The design we start from is a minibinder of 66 residues, three helices joined by short loops. Its target is aminodeoxychorismate lyase from Gammaproteobacteria, an enzyme that helps bacteria make folate; the chain used here may be one domain of it. Every structure we discuss, and every change in binding, is computed, not measured.

The target chain reads: MADALPIVYVNGIYQPKAEARISPFDRGFLFADAVYEVIPVFRSKAVLLDNHLIRLDNSLQELRIRNPHSKAEWISIIDTLILKNGGGDIGIYLQVSRGAEEGRDHFYPPNITPTVFAMATPIVASPKDTSGISVITLEDNRWLRCDIKSTSLLANIMVRQQARDAGADDAILIKDGVLTEAGSASVLTVESDTVITRPNSNQLLPGTTRAMVLELAAKAGIKCQDEIISEERLLAADEICLLSATKGIVPVIQIDGKAVGGGTPGPVWAKLYALYEDAKKR

The starting binder reads: MTERERLRAEGREVLAKQMALRRRFEEEPESMTAEDYAEFPRLADRLMAILTKEELRELNEAYYDD

Backbone model:
């Protein structure tokens, strides 16, 4: 895990990360009353920028938080952070909280000014990104609006820690016998050379990387289907992949201590990986 | 050589310094000094002072093509 790069953005000000301050009365701190986005940047160029900004606006609307910046202002902030931190391969994290108040009340003030924080972190490739990772399955105990990208991530943090304690790299979550997503990623499976993904719903985040990978697969003539994936179906899949903005498409080679396929990355992953790697250079 | 051409050449040099500094941050973070951390925004400010947004985008694309 790389540390954050030296320059951050807080409420209109670009400054050294060590000098940045957020009020302890900020509702993001008090209540996790905030939304976020992670925007991948490769070769100093943001990928799927419009999609990420649309999702940010949707998340803000769902929580009734005023979007504090226009699209043009968001693009300028992101471009400036890329430049001030030396470009290259980075993840831009941005967060908008409802803002700071003078107390701690579940009812939010009607005229509160949102707080904006953004930072950049190097994207550092790991050998496991292509040799494959291990996962465990865990019960999904998150709230019922996982389609909103909120900072209420304690459940996600705890399941990823449980995976690490078990010697795994992440957890795949199961709710009522059905796959939802991983601790920090979307999931796809492969059955007989067909890519299977879970239909979008309130139980999972509508992933931008997932959408990109599905579009690339379709253009390449790879069969794709949206279907409910039972735990039994997941465990029997020929291939399993995790999808995220900063890691791309990562093969799962072990689940709950048992090999996926032959215990090595599969052929459909290899095709999707090549398509994704080529596309992110554009 | 025109003044625009001189500024674009300086831009290439500054961008190369940024990329080298960024690489050192990633590979050798313990070697980074307070002056190195101050260098990040200083190099960016120079690029913005001498180049237009279009020139910066063009320069970045050329850097990665080579």
């Amino acid at each position: 895990m790389a540390d954050a790069l030296p320059i951050v953005y807080v409420n209109g000000i670009y400054q050294p990360k060590a000098e940045a301050r957020i009020s302890p009365f900020d509702r993001g701190f008090l209540f996790a009353d905030a939304v976020y986005e992670v925007i991948p940047v490769f070769r100093s160029k943001a990928v799927l920028l419009d999609n990420h900004l649309i999702r940010l606006d949707n998340s803000l609307q769902e929580l009734r938080i005023r979007n504090p910046h226009s699209k043009a202002e968001w693009i300028s902030i992101i471009d400036t952070l890329i430049l001030k931190n030396g470009g290259g391969d980075i993840g831009i994290y941005l967060q908008v909280s409802r803002g700071a108040e003078e107390g701690r009340d579940h009812f939010y003030p009607p005229n509160i000014t949102p707080t904006v924080f953004a930072m950049a972190t190097p994207i550092v490739a790991s050998p496991k990104d292509t040799s494959g990772i291990s996962v465990i399955t865990l019960e999904d105990n998150r709230w019922l609006r996982c389609d909103i990208k909120s900072t209420s991530l304690l459940a996600n943090i705890m399941v990823r820690q449980q995976a690490r304690d078990a010697g795994a790299d992440d957890a795949i979550l199961i709710k009522d016998g059905v796959l939802t997503e991983a601790g920090s990623a979307s999931v796809l499976t492969v059955e007989s050379d067909t890519v299977i993904t879970r239909p979008n719903s309130n139980q999972l985040l509508p992933g931008t990387t997932r959408a990109m990978v599905l579009e690339l697969a379709a253009k390449a003539g790879i069969k794709c289907q949206d279907e409910i994936i039972s735990e039994e179906r997941l465990l029997a899949a020929d291939e399993i992949c995790l999808l995220s903005a900063t890691k791309g498409i990562v093969p799962v080679i072990q689940i709950d201590g048992k090999a996926v396929g032959g215990g090595t990355p599969g052929p459909v992953w290899a095709k999707l990986y090549a398509l994704y790697e080529d596309a992110k250079k554009r | 050589m025109t003044e625009r051409e001189r500024l674009r050449a300086e831009g290439r040099e500054v961008l190369a310094k940024q990329m080298a500094l960024r690489r050192r941050f990633e590979e050798e973070p313990e070697s980074m000094t307070a002056e190195d951390y101050a260098e990040f925004p200083r190099l960016a400010d120079r690029l913005m002072a001498i180049l237009t947004k279009e020139e910066l985008r063009e320069l970045n694309e050329a850097y990665y093509d080579d």

How does this binder sit on the enzyme? The model can't say with confidence. It offers no placement firm enough to read contacts from, so we begin without a map of the interface. From here, each round makes an edit to the best design so far, which I'll call the incumbent. An edit that beats the incumbent replaces it, and otherwise the incumbent stays.

Round one is F40M, in the binder's second helix. No real change in affinity is predicted, so the incumbent stays. Both side chains are greasy, methionine being the more flexible and phenylalanine the flat aromatic one. Neither version gives a trustworthy placement on the target, so there are no contacts to explain the tie.

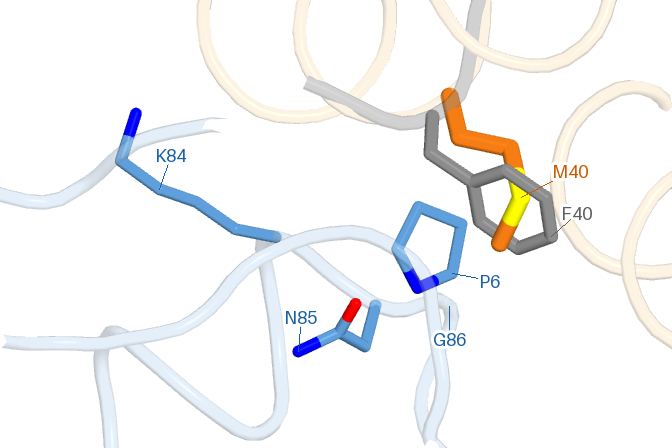
Close-up of F40M, with the old side chain in gray, the new one in orange, and the target's P6, K84, N85 and G86 in blue. Only one of the repeated predictions is pictured each time, with dashes for its possible hydrogen bonds; a bond that most other predictions lack is treated as absent in the text.

Round two is Y64F, near the end of the binder's third helix. It is expected to enhance affinity by a large margin, and it becomes the incumbent. The edit removes a hydroxyl and keeps the aromatic ring. With tyrosine, the model has no dependable placement; with phenylalanine it has one, and the ring rests against the target's G87 and G88. A plausible reason is polarity: a purely greasy ring may suit this glycine surface better than one carrying a hydroxyl.

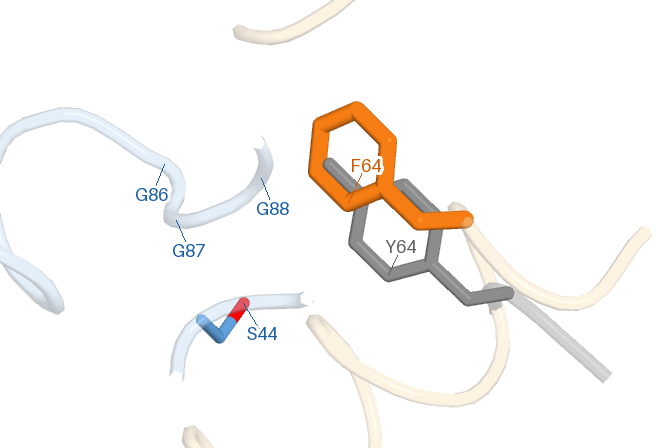
Close-up of Y64F, with the old binder laid onto the new pose and the target's S44, G86, G87 and G88 drawn.

Round three is N60K, a turn earlier in the third helix. It is expected to reduce affinity, and the incumbent stays. On paper the lysine does more than the asparagine. N60 only touches the target's G86, while K60 keeps that contact, adds L83, and hydrogen-bonds to the backbone of L83. So the contacts don't account for the loss. What they leave out is charge, and the lysine's positive charge may be unwelcome here.

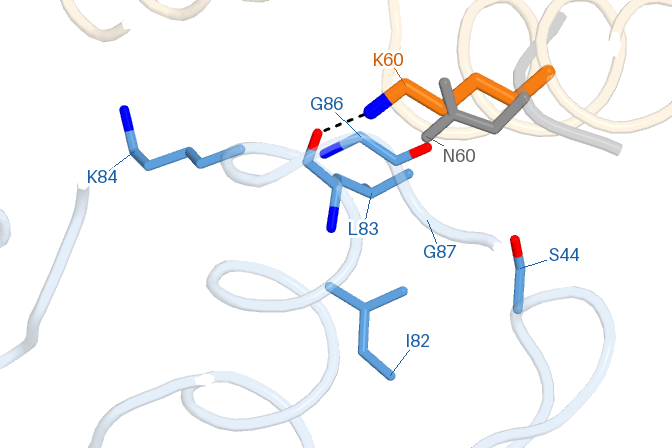
Close-up of N60K, with the target's S44, I82, L83, K84, G86 and G87 drawn.

Round four is L56N, in the middle of the third helix. A large loss in affinity is predicted, and the edit is dropped. In the incumbent, L56 lies against the target's L83, one greasy side chain on another. With asparagine, the confident placement disappears altogether. The likely reason is polarity, since an amide is a poor partner for a leucine.

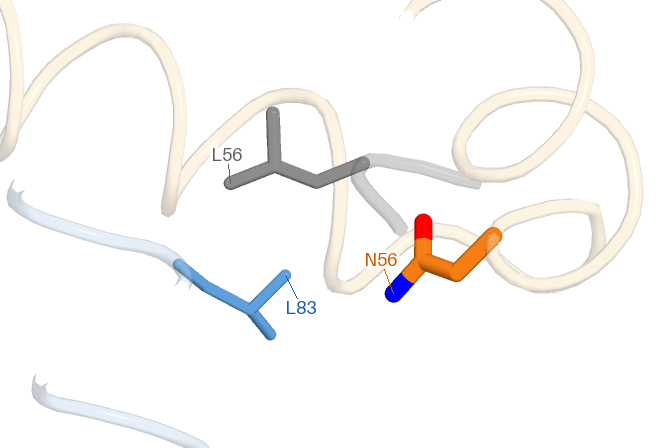
Close-up of L56N, with the variant laid onto the earlier design's pose and the target's L83 drawn.

Round five is E26Q, toward the end of the first helix. The prediction hardly moves, and the incumbent stays. The edit swaps a negative charge for a neutral amide of almost the same size. Before and after, the side chain rests against the target's P122. Proline has no charge to answer the glutamate's, which probably explains why losing that charge costs so little.

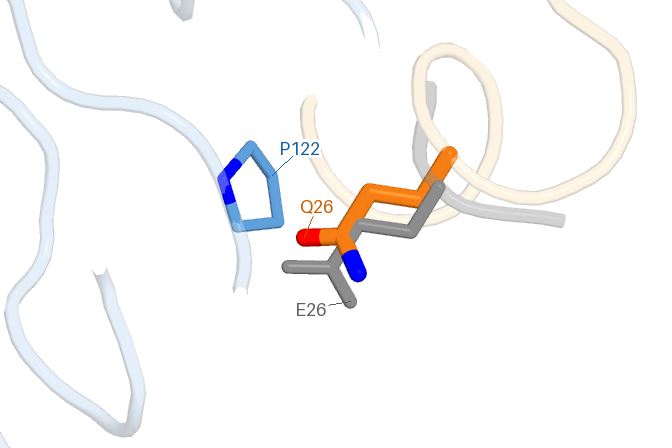
Close-up of E26Q, with the target's P122 drawn.

Round six is A44W, in the second helix. It is expected to reduce affinity heavily, so the incumbent keeps alanine. A44 is a small side chain touching the target's K84. The tryptophan still meets K84 and spreads onto T80 and L83 as well. Elsewhere, the binder's Q18 gains a hydrogen bond to the backbone of L83 and a contact with G86, and N60 trades its contact with G86 for a hydrogen bond to S44. Meanwhile F40 lets go of N85, and P41 lets go of P16. The probable culprit is size: a side chain this bulky seems to disturb its neighbors' fit, whatever it touches itself.

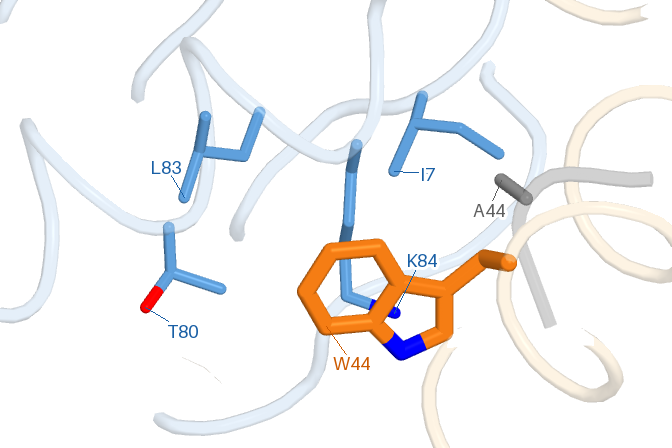
Close-up of A44W, with the target's I7, T80, L83 and K84 drawn.

Round seven is P41F, also in the second helix. A gain in affinity is predicted, a plain one, and the edit is carried forward. The proline touches the target's P6, I7 and P16. The phenylalanine gives up P6, keeps I7 and P16, and adds Y14 and Q15. Size is the simplest explanation, as the longer side chain can cover more of this strand surface than the compact proline.

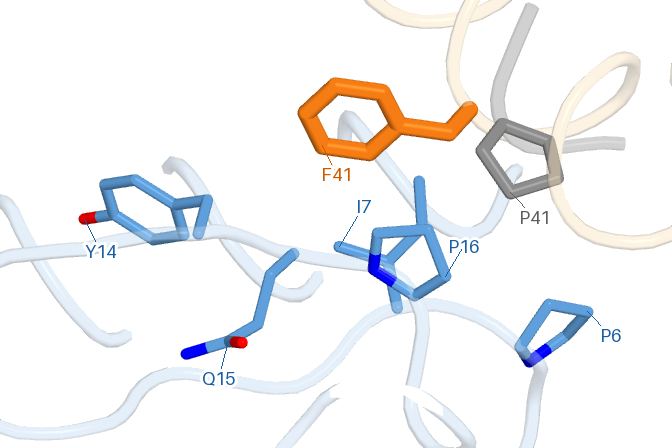
Close-up of P41F, with the target's P6, I7, Y14, Q15 and P16 drawn.

Round eight is A44L, back at the alanine we've already met. Affinity is again expected to fall sharply, and the edit goes no further. Leucine is much smaller than tryptophan but still bulkier than alanine. This time the model loses its confident placement, and with it the contact to the target's K84. Taken with the tryptophan result, this suggests that there is little spare room at position 44.

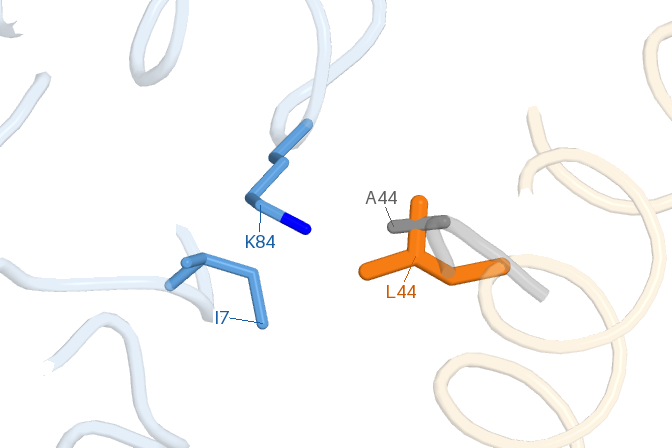
Close-up of A44L, with the target's I7 and K84 drawn.

Round nine is K53D, at the start of the third helix. The predicted affinity stays about level, and the incumbent keeps its lysine. This edit reverses a charge. K53 hydrogen-bonds to the target's T80 and rests against L83; D53 keeps only the contact with L83. Nearby, the binder's R57 gives up its salt bridge with the target's D79 and leans on S44 instead. In return, M48 reaches L83, and E61 hydrogen-bonds to S44. Perhaps these gains offset the losses, though the contacts alone can't prove it.

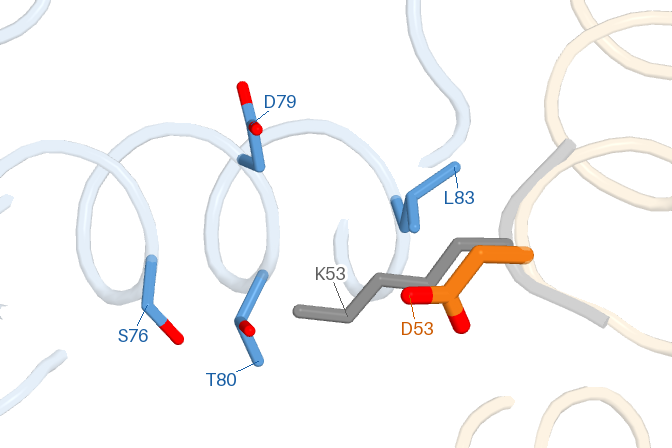
Close-up of K53D, with the target's S76, D79, T80 and L83 drawn.

Round ten is Y37W, early in the second helix. The edit is expected to reduce affinity, and tyrosine stays. Both side chains are aromatic, and both lie against the target's P6 and K17. The one recorded difference is at a distance, where the binder's N60 loses its contact with G86. Tryptophan's extra bulk may be to blame, but the contacts at position 37 itself don't show why.

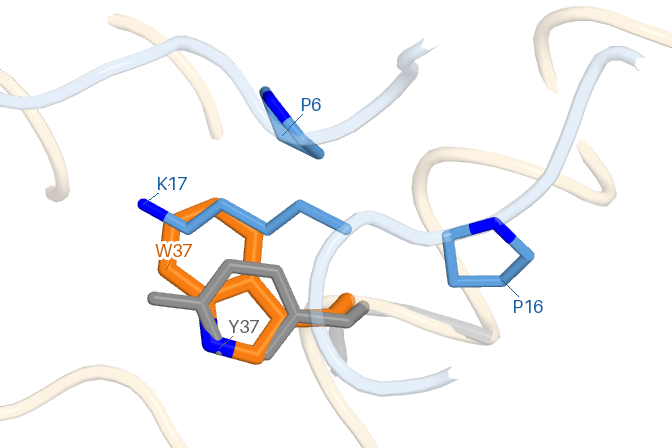
Close-up of Y37W, with the target's P6, P16 and K17 drawn.

Round eleven is D45Y, next door to A44 in the second helix. A large predicted loss follows, and the incumbent is unchanged. D45 forms a salt bridge with the target's K84, negative against positive. Tyrosine is neutral at ordinary pH and can't replace that pairing, and the model no longer finds a confident placement. The lost charge is the natural suspect, although tyrosine is also far larger than aspartate.

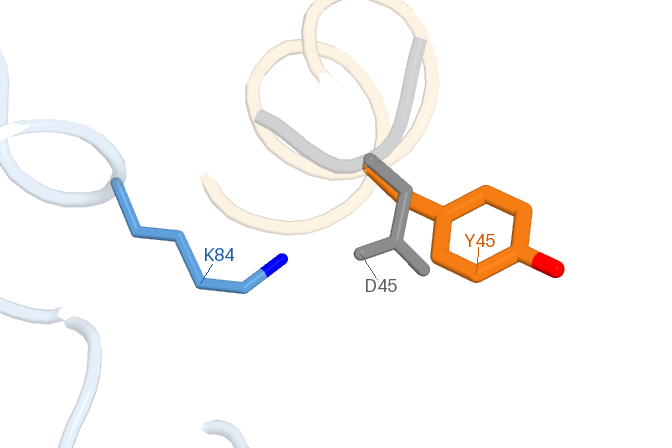
Close-up of D45Y, with the target's K84 drawn.

Round twelve is N60Q, at the position where we have already seen lysine. It is expected to enhance affinity, again plainly, and it becomes the incumbent. Glutamine is asparagine with a slightly longer arm. N60 touches only the target's G86; Q60 holds on to G86, adds L83, and hydrogen-bonds to the backbone of L83. Those are the same contacts the lysine makes, yet the lysine ranks below asparagine. That comparison spans two incumbents, since P41F arrives in between, but it fits the idea that this spot wants reach without a positive charge.

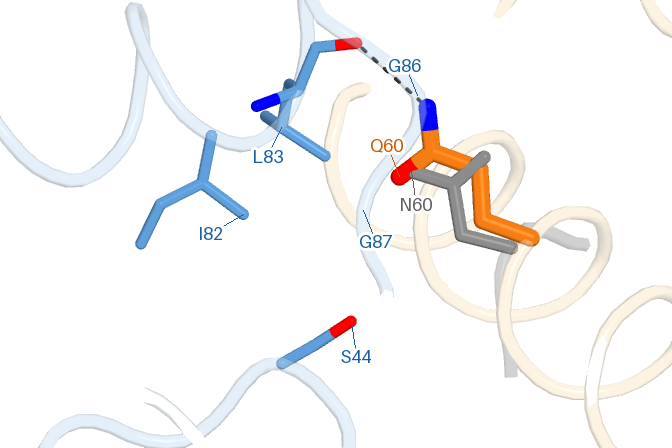
Close-up of N60Q, with the target's S44, I82, L83, G86 and G87 drawn.

Round thirteen is Q60S, at the same position. Affinity is expected to drop, and glutamine stays. Serine is polar and neutral too, but much shorter. It hydrogen-bonds to the backbone of the target's G86, while everything glutamine does at L83 is gone. Length is the likely difference.

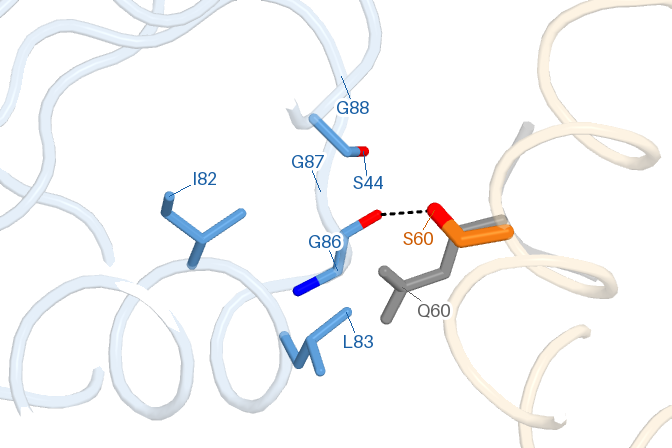
Close-up of Q60S, with the target's S44, I82, L83, G86, G87 and G88 drawn.

Round fourteen is F41Q, which revisits the phenylalanine in the second helix. The prediction is close to a tie, and the incumbent stays as it is. Glutamine still touches the target's I7, Q15 and P16, and it exchanges the ring's contact with Y14 for a hydrogen bond to that residue's backbone. So an aromatic ring doesn't seem essential here. A long, neutral side chain may cover the same surface about as well.

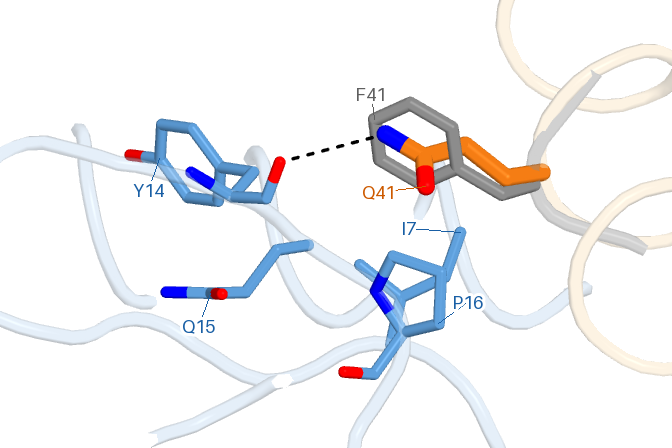
Close-up of F41Q, with the target's I7, Y14, Q15 and P16 drawn.

Round fifteen is L56W, at the leucine in the third helix. It is expected to reduce affinity by a wide margin, and leucine remains. The tryptophan keeps the target's L83 and adds S44, I82 and G87. Around it, though, the binder's K53 swaps its contacts with T80 and L83 for a salt bridge with D79, R57 hydrogen-bonds to the backbone of S44, and Y37 loses K17. As at position 44, extra contact comes with a worse prediction, and excess size is the likeliest reason.

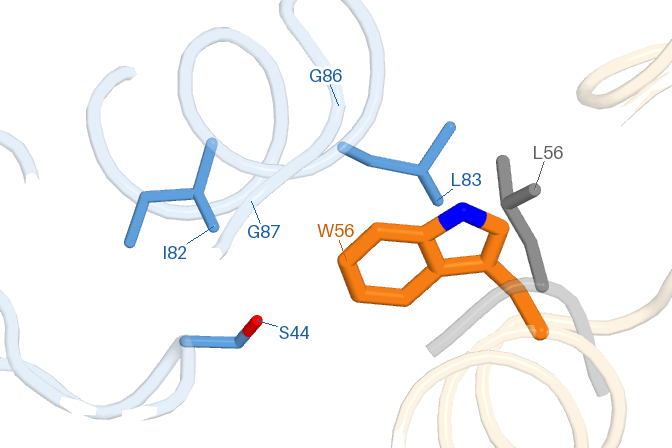
Close-up of L56W, with the target's S44, I82, L83, G86 and G87 drawn.

That leaves the incumbent from round twelve as the best design overall. It differs from the start by Y64F, P41F and N60Q, and it is predicted to bind far better.

The best design reads: MTERERLRAEGREVLAKQMALRRRFEEEPESMTAEDYAEFFRLADRLMAILTKEELRELQEAYFDD

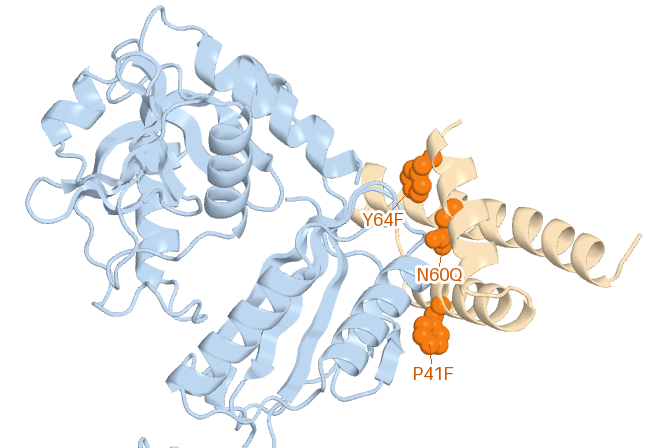
The whole final complex, with the target in pale blue, the binder in pale orange, and the side chains that differ from the start as orange spheres.

So what does this target want from a binder? The predictions favor a second helix that lies along the strands around I7 and Y14 to P16, and a third helix that runs past L83 to the glycines at 86 to 88.

On the second helix, they favor a longer neutral side chain at 41, where phenylalanine and glutamine come out about even and proline trails phenylalanine. They favor tyrosine over tryptophan at 37. At 44 they favor alanine, with both larger greasy residues doing badly. At 45 they favor an acid to pair with the target's K84.

On the third helix, they favor a mid-sized greasy residue at 56, since a polar asparagine and a bulky tryptophan both fail there. At 60 they favor a neutral side chain long enough to reach L83, and at 64 a ring without a hydroxyl. Charge looks negotiable at 26 and 53.

Other modelled contacts are never tested by an edit: R22 and F25 near the loop at D3 to L5, R57 with D79, and D65 with R43. They're reasonable to keep, but their worth is unknown.

The main thing to avoid is judging an edit by how much it touches. Tryptophan at 44 and at 56 reaches more of the target, and both times the prediction gets much worse. Here, fit and the right polarity seem to count for more than added surface.